The nanobody in this run covered a largely helical surface of a YdhG-like domain-containing protein from Arcicella, where glutamates lay among hydrophobic side chains and loops formed the rim. All structures and binding changes described here were computational predictions rather than observations.

Target sequence: MAKFLDIDDFIQSKDTSLRPLLLQLRKVIMLAHPTIRERISWSIPFFYCFDHLCYLNVIKKTNVVEVCFAKGFHLSNEAGLLDAKNRKLIKGISFKNLQDYKEKEEGFLETLQEAILFNETNPEIKFYNMVMKKR

Starting nanobody: QVQLQESGGGLVQAGGSLRLSCAASGTTISKMAMGWYRQAPGKERELVAGITTRNYTAYADSVKSRFTISRDNAKNTVYLQMNSLKPEDTAVYYCAAFDVRKLGTFYWGQGTQVTVSS

Numbering runs sequentially along each chain and follows no antibody scheme. At the start, the binder's CDR2 loop lay against target Ser76, Glu110, Glu114 and Leu117, and CDR3 reached target Ala32, His33 and Pro34. In the framework, Tyr37 hydrogen-bonded to target Glu120, and Leu47 rested on Glu120 and Thr121. Each trial mutated the incumbent, the best design so far, and was compared with it.

## Trial 1: Positions 52, 54 and 59

Thr52Pro, Arg54Asp and Tyr59Glu: a far worse binder, as predicted. In CDR2, Thr52 and the backbone of Arg54 had hydrogen-bonded to target Glu110, while Tyr59 only grazed target Thr121. The variant could not be placed reliably, so its contacts were unknown. Proline lacks threonine's hydroxyl, and the target's glutamates may have repelled the added acids. The starting design stayed.

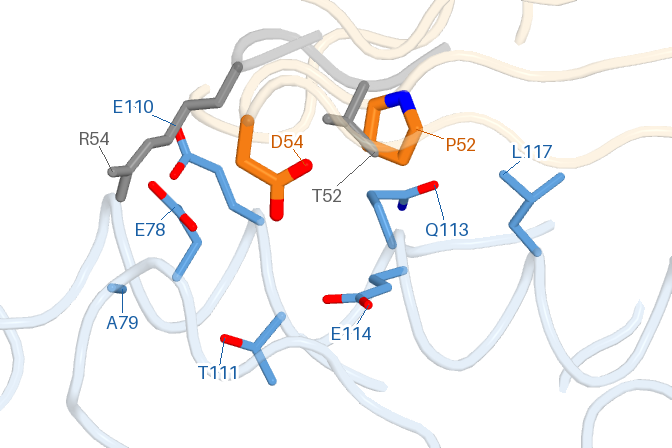
Thr52Pro and Arg54Asp near target Glu78, Glu110 and Glu114, with old side chains in gray, new ones in orange and target residues in blue. Only one of the repeated predictions is pictured each time, with dashes for its possible hydrogen bonds; some don't hold up in repeat predictions, and the text doesn't count them.

## Trial 2: Positions 53, 58 and 101

The variant carrying Thr53Arg, Ala58Ile and Arg101Leu had higher predicted affinity than the incumbent. In CDR2, Thr53 had hydrogen-bonded to target Glu110, whereas Arg53 formed salt bridges with Glu106 and Glu110. Ala58 had touched target Leu117, and the larger Ile58 also covered Phe118 and Thr121. In CDR3, Arg101 had made no lasting contact, and Leu101 brushed target Glu106 and Leu109.

Nearby, binder Arg54 traded its backbone hydrogen bond to target Glu110 for a salt bridge. Charge pairing and fuller hydrophobic packing both plausibly helped, though their shares could not be separated. All three mutations were carried forward.

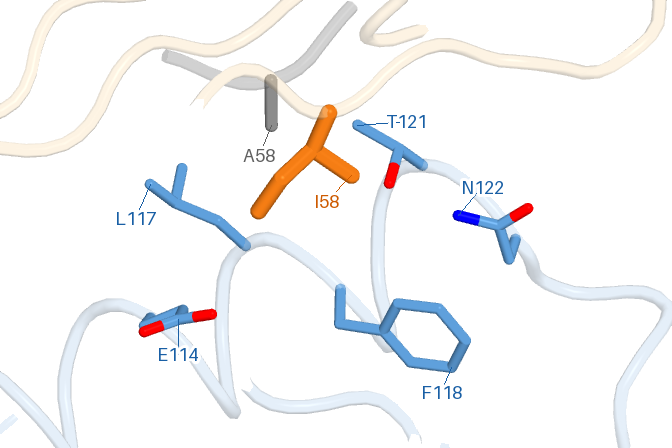
Ala58Ile with target Leu117, Phe118 and Thr121.

## Trial 3: Position 56

In the presence of Tyr56Thr, modelled binding appeared enhanced. The CDR2 tyrosine had leaned on target Ser76 and Glu114. Threonine kept the Ser76 contact and hydrogen-bonded to target Glu78, while binder Arg54 gained a hydrogen bond to the Glu78 backbone. A short polar side chain seemed to suit this loop better than a bulky ring. Thr56 joined the incumbent.

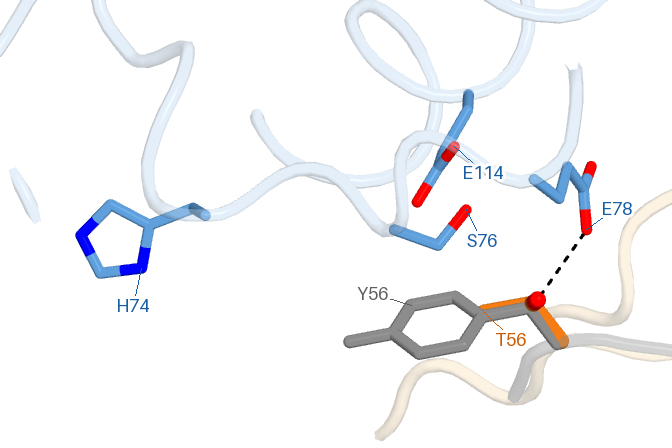
Tyr56Thr with target Ser76, Glu78 and Glu114.

## Trial 4: Positions 54, 58 and 103

Arg54Gln, Ile58Glu and Leu103Ile gave a much worse predicted binder. Arg54 had linked target Glu78 and Glu110, Ile58 had covered the patch around target Leu117, and Leu103 in CDR3 had nestled against target Val28, Leu31, Ala32 and Leu109. No dependable complex emerged. Removing a positive charge and putting an acid on a hydrophobic patch were both plausible costs. The incumbent held.

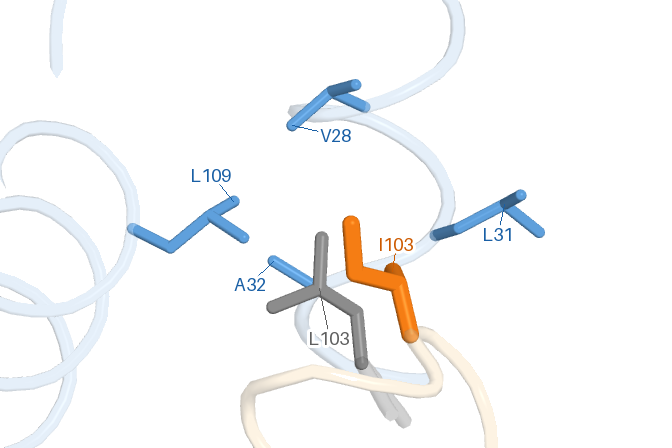
Leu103Ile with target Val28, Leu31, Ala32 and Leu109.

## Trial 5: Position 33

With Ala33Val on the binder, computed affinity fell far below the incumbent's. Ala33 in CDR1 had only skimmed target Gln113 and Leu117, and valine pressed on both. However, binder Phe98 shifted from target Leu117 to Ala32, and binder Leu103 lost Ala32. The extra bulk probably disturbed CDR3 packing, a reminder that closer contact at one position can cost contact elsewhere. Alanine stayed.

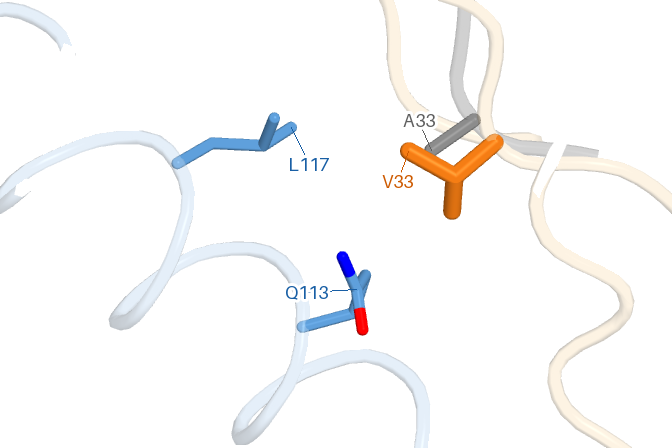
Ala33Val with target Gln113 and Leu117.

## Trial 6: Positions 54, 59 and 103

With Arg54Ser, Tyr59Ser and Leu103Glu present, predicted binding appeared greatly diminished. Ser54 hydrogen-bonded to target Glu110 but lost arginine's salt bridge and its hold on Glu78. Glu103 left most of leucine's hydrophobic patch, only grazing target Leu31, and position 59 remained peripheral. Binder Arg53 also lost its salt bridge to target Glu110, and Thr56 its bond to Glu78. Both charge pairing and packing seemed to suffer, and nothing was kept.

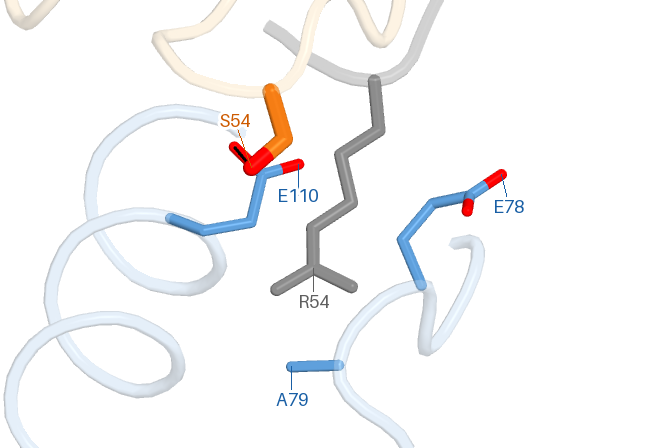
Arg54Ser with target Glu78, Ala79 and Glu110.

## Trial 7: Positions 59, 103 and 104

Tyr59Ala, Leu103Tyr and Gly104Leu: a far poorer binder in the prediction. Ala59 was as marginal as the tyrosine. Tyr103 kept leucine's contacts except target Ala32 and added a hydrogen bond to Glu105. Gly104 had formed a backbone-to-backbone hydrogen bond with target Leu31, which Leu104 lost while packing on Leu31, His33 and Pro34. Binder Arg54 also released the target Glu78 backbone. Glycine's flexibility may have allowed a close approach that leucine could not. The incumbent remained.

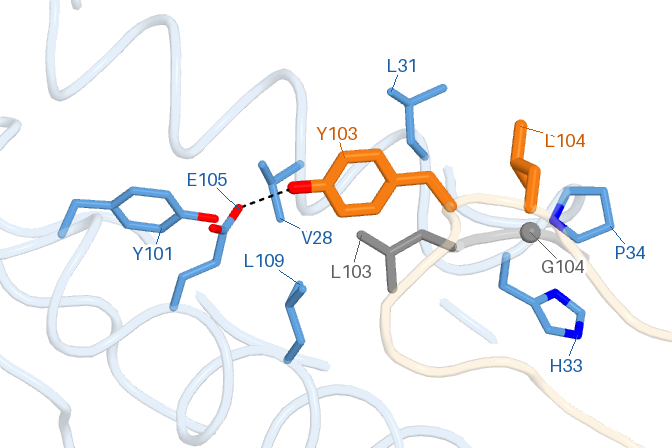
Leu103Tyr and Gly104Leu with target Val28, Leu31, His33, Pro34, Glu105 and Leu109.

## Trial 8: Positions 28, 55 and 106

The binder bearing Thr28Ser, Asn55Gly and Phe106Ser rose above the incumbent in predicted affinity. Positions 28 in CDR1 and 55 in CDR2 had no persistent target contact before or after. Phe106 in CDR3 had rested on target His33 and Pro34, and serine gave that up. The contacts did not explain the gain, though altered loop shape was a possibility. All three mutations were adopted.

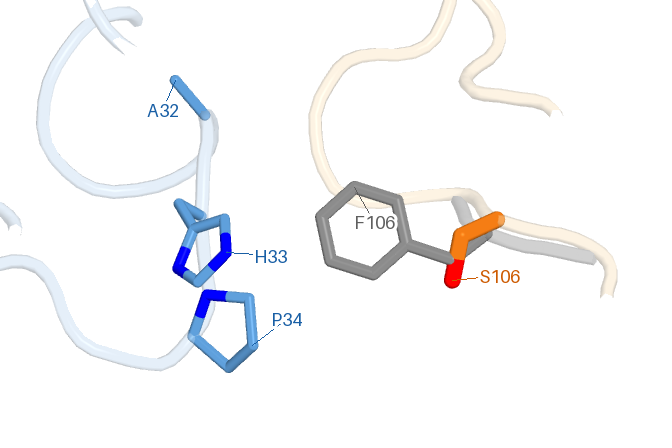
Phe106Ser with target Ala32, His33 and Pro34.

## Trial 9: Position 103

In the presence of Leu103Phe, computed binding appeared diminished. Phenylalanine touched the same target residues as leucine now did, Val28, Leu31 and Leu109, but binder Phe98 lost its packing on target Gln113. Since this mutation came alone, it suggested that hydrophobicity was not enough here, and that the larger ring fitted less well with the rest of CDR3. Leucine was retained.

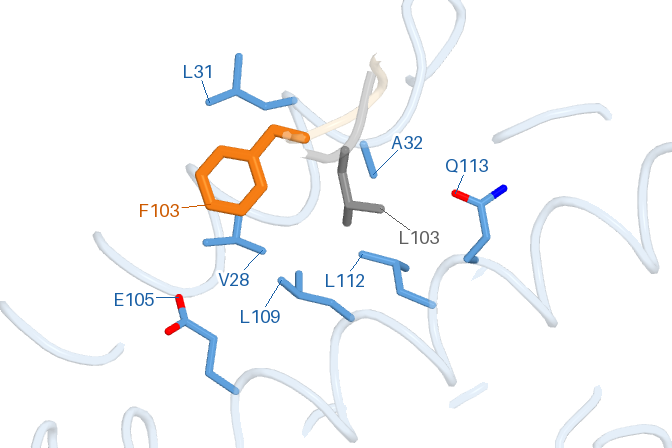
Leu103Phe with target Val28, Leu31 and Leu109.

## Trial 10: Positions 54, 59 and 103

Arg54Ile, Tyr59Gln and Leu103Phe made a far worse binder by prediction. Ile54 lay against target Glu110 without arginine's salt bridge, Gln59 stayed at the margin, and Phe103 kept only target Leu31. Binder Thr52, Thr56 and position 54 all lost their hydrogen bonds to target Glu78, though Thr52 found Glu110. The drop exceeded that of Leu103Phe alone, plausibly because this polar network came apart. The incumbent stood.

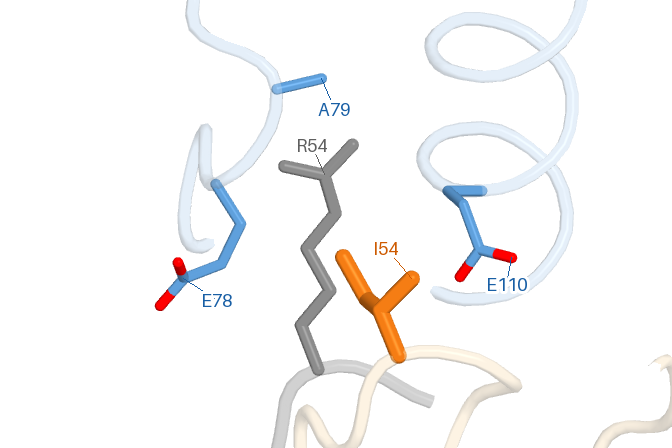
Arg54Ile with target Glu78, Ala79 and Glu110.

## Trial 11: Positions 52, 98 and 103

For the Thr52Asn, Phe98Trp and Leu103Val variant, expected affinity dropped sharply. Thr52 had bonded to target Glu78 and packed on Glu114, Phe98 had covered target Gln113 and Leu117, and Leu103 had occupied its hydrophobic patch. The new binding arrangement was too uncertain to read. Tryptophan may have been too large or valine too short, despite their similar chemistry to the originals. None was kept.

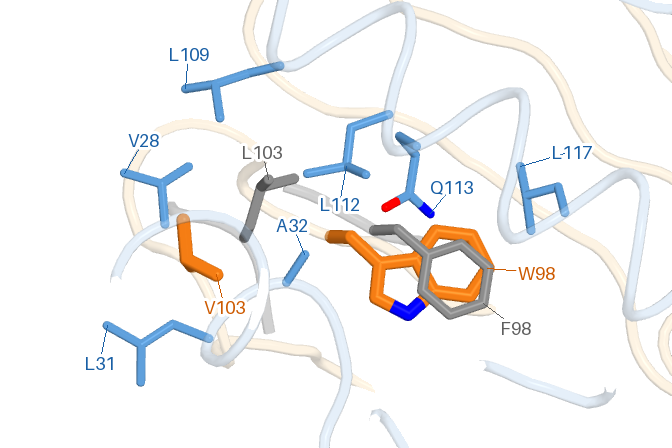
Leu103Val and Phe98Trp with target Val28, Leu31, Leu109, Gln113 and Leu117.

## Trial 12: Positions 53, 56 and 58

With Arg53His, Thr56Ser and Ile58Pro in place, modelled binding appeared much weaker. The old residues had engaged target Glu106 and Glu110, Ser76 and Glu78, and the Leu117 patch, respectively. No credible placement was found for the variant. Histidine, shorter and mostly neutral, would be unlikely to sustain arginine's salt bridges, and proline could distort the backbone. Serine's own effect was unresolved, and the incumbent stayed.

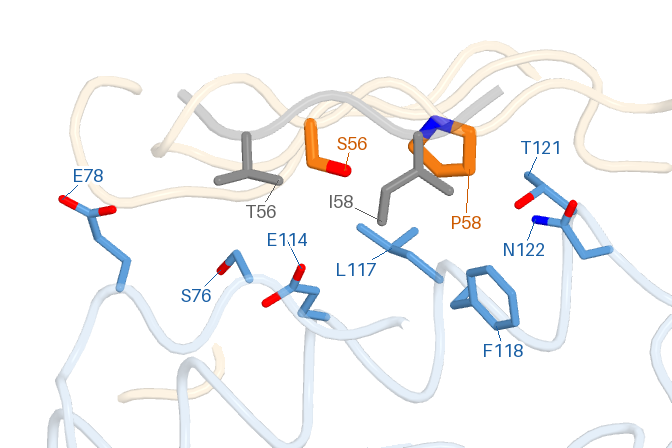
Ile58Pro and Thr56Ser with target Ser76, Glu78, Leu117, Phe118 and Thr121.

## Trial 13: Positions 51, 54 and 98

Ile51Trp, Arg54Tyr and Phe98Gln: again a far worse predicted binder. Ile51 in CDR2 had scarcely reached target Leu117, whereas Arg54 had paired with target Glu110 and Phe98 had packed on Gln113 and Leu117. Without a trustworthy complex, the lost charge, the lost ring at 98 and possible crowding by tryptophan all remained candidate causes. The mutations were discarded.

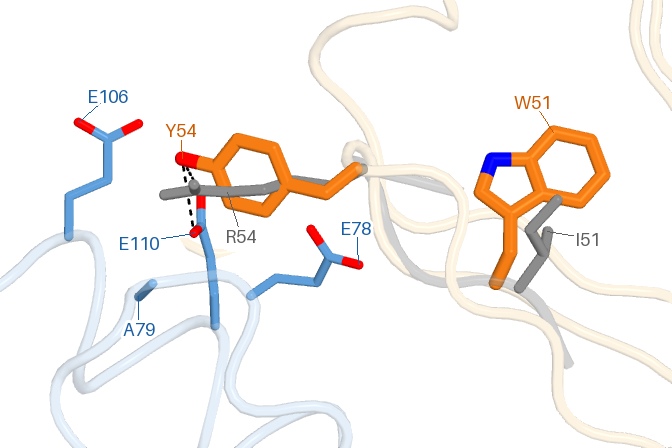
Arg54Tyr and Ile51Trp near target Glu78, Ala79, Glu106 and Glu110.

## Trial 14: Positions 33, 52 and 58

The variant with Ala33Tyr, Thr52Lys and Ile58Trp fell well short of the incumbent, with a large loss of computed affinity. Ala33 had sat against target Gln113, Thr52 against Glu78 and Glu114, and Ile58 on the Leu117 patch. The variant's position on the target was unresolved. Every replacement was larger, so crowding may have outweighed any attraction between lysine and the glutamates. The incumbent held.

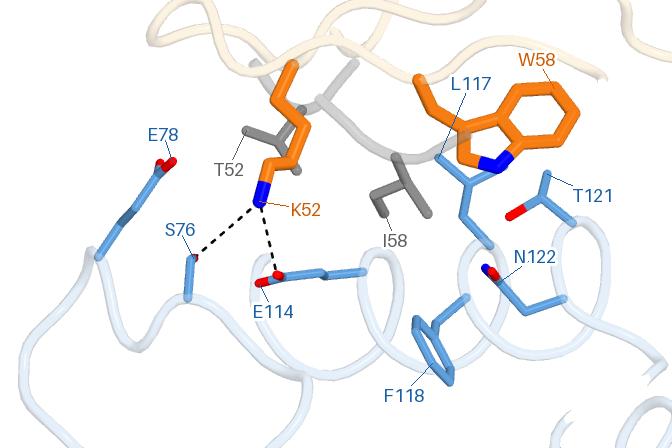
Ile58Trp and Thr52Lys with target Glu78, Glu114, Leu117 and Phe118.

## Trial 15: Positions 54, 56 and 59

In the presence of Arg54Leu, Thr56Val and Tyr59Arg, predicted binding appeared reduced. Leu54 replaced the salt bridge to target Glu110 with a backbone hydrogen bond. Val56, shaped like threonine but lacking its hydroxyl, touched target Glu78 and Glu114 without hydrogen bonding, and Arg59 only brushed target Thr121. Binder Thr52 switched from target Glu78 to Glu110, and Arg53 lost its Glu110 salt bridge. Nonpolar packing seemed a poor substitute on this acidic surface, and nothing was carried forward.

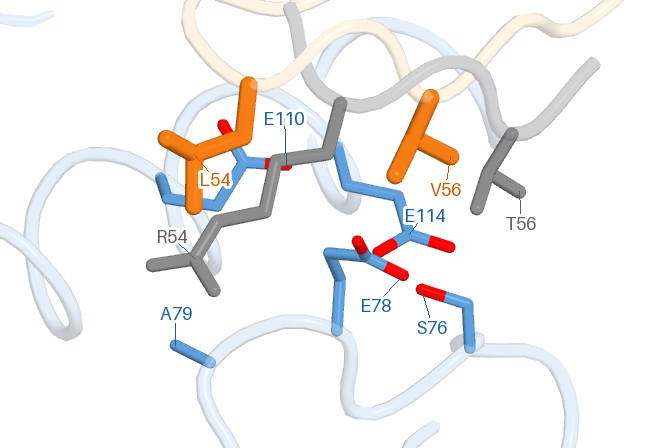
Arg54Leu and Thr56Val with target Ser76, Glu78, Glu110 and Glu114.

## Trial 16: Positions 52, 53 and 103

Thr52Ile, Arg53Leu and Leu103Tyr produced a much poorer binder in the model. Ile52 still met target Glu114 but lost the hydrogen bond to Glu78. Leu53 touched target Glu110, with the salt bridges to it and Glu106 gone. Tyr103 preserved leucine's partners, while binder Ile58 slipped off target Phe118 and Phe98 off Leu117. The missing polar bonds and looser packing probably both contributed. The incumbent remained.

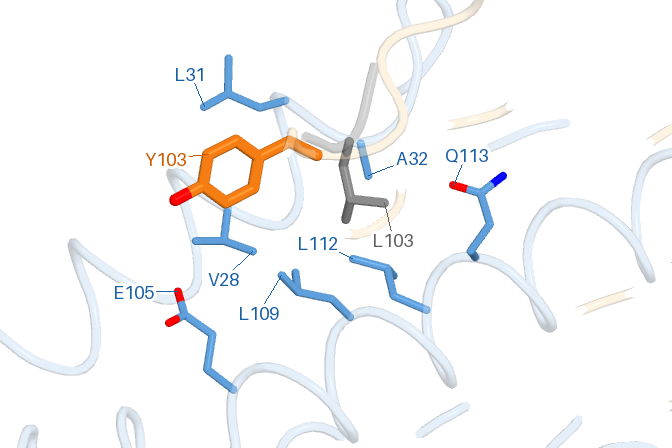
Leu103Tyr with target Val28, Leu31 and Leu109.

## Trial 17: Positions 54, 101 and 104

With Arg54Lys, Leu101Phe and Gly104Asp on the binder, predicted affinity decreased relative to the incumbent. Lys54 preserved the salt bridge to target Glu110 but lost the bond to the Glu78 backbone. Phe101 rested on target Glu106 as leucine had, Asp104 lost glycine's backbone bond to target Leu31, and binder Phe98 left target Gln113. Keeping the positive charge was not enough, perhaps because those hydrogen bonds mattered too. The variant was set aside.

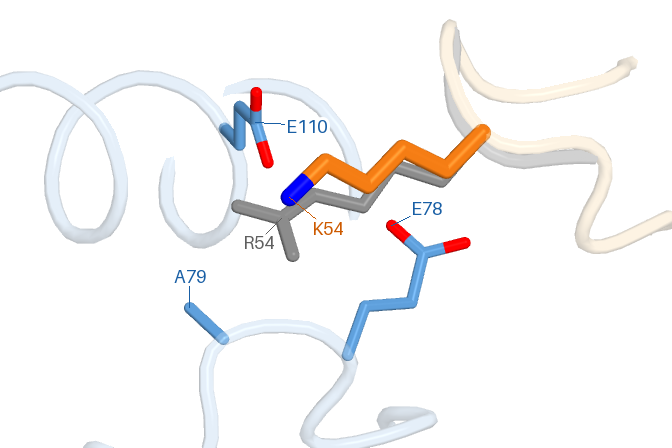
Arg54Lys with target Glu78, Ala79 and Glu110.

## The best design and its lessons

The best design came from trial 8 and carried Thr28Ser, Thr53Arg, Asn55Gly, Tyr56Thr, Ala58Ile, Arg101Leu and Phe106Ser. It was predicted to bind far better than the starting nanobody, with a confidently modelled interface.

Final nanobody: QVQLQESGGGLVQAGGSLRLSCAASGTSISKMAMGWYRQAPGKERELVAGITRRGTTIYADSVKSRFTISRDNAKNTVYLQMNSLKPEDTAVYYCAAFDVLKLGTSYWGQGTQVTVSS

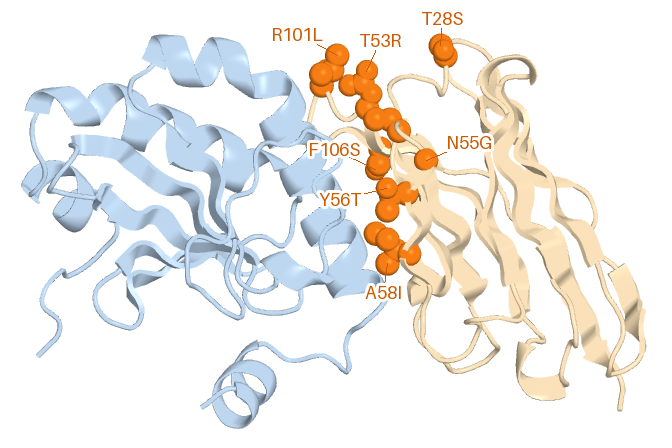
The whole final complex, with the target in pale blue, the binder in pale orange and the side chains that differ from the start as orange spheres.

Against the target's Glu78, Glu106 and Glu110, the predictions favored arginines at binder positions 53 and 54 and small hydrogen-bonding threonines at 52 and 56. They favored closely fitting hydrophobic residues elsewhere: Ile58 on target Leu117, Phe118 and Thr121, Phe98 on Gln113 and Leu117, and Leu103 on Val28, Leu31 and Leu109. Position 33 was best kept small, and Gly104 allowed a backbone bond to target Leu31. Binder Tyr37, Leu47 and Val100 also supported the interface but were never varied.

The predictions argued against extra bulk at 33 or 103, acids near the target's glutamates or on its hydrophobic patches, and nonpolar replacements for the polar CDR2 residues. Only Tyr56Thr, Ala33Val and Leu103Phe were tested alone, so the other preferences remained inferences from combined mutations.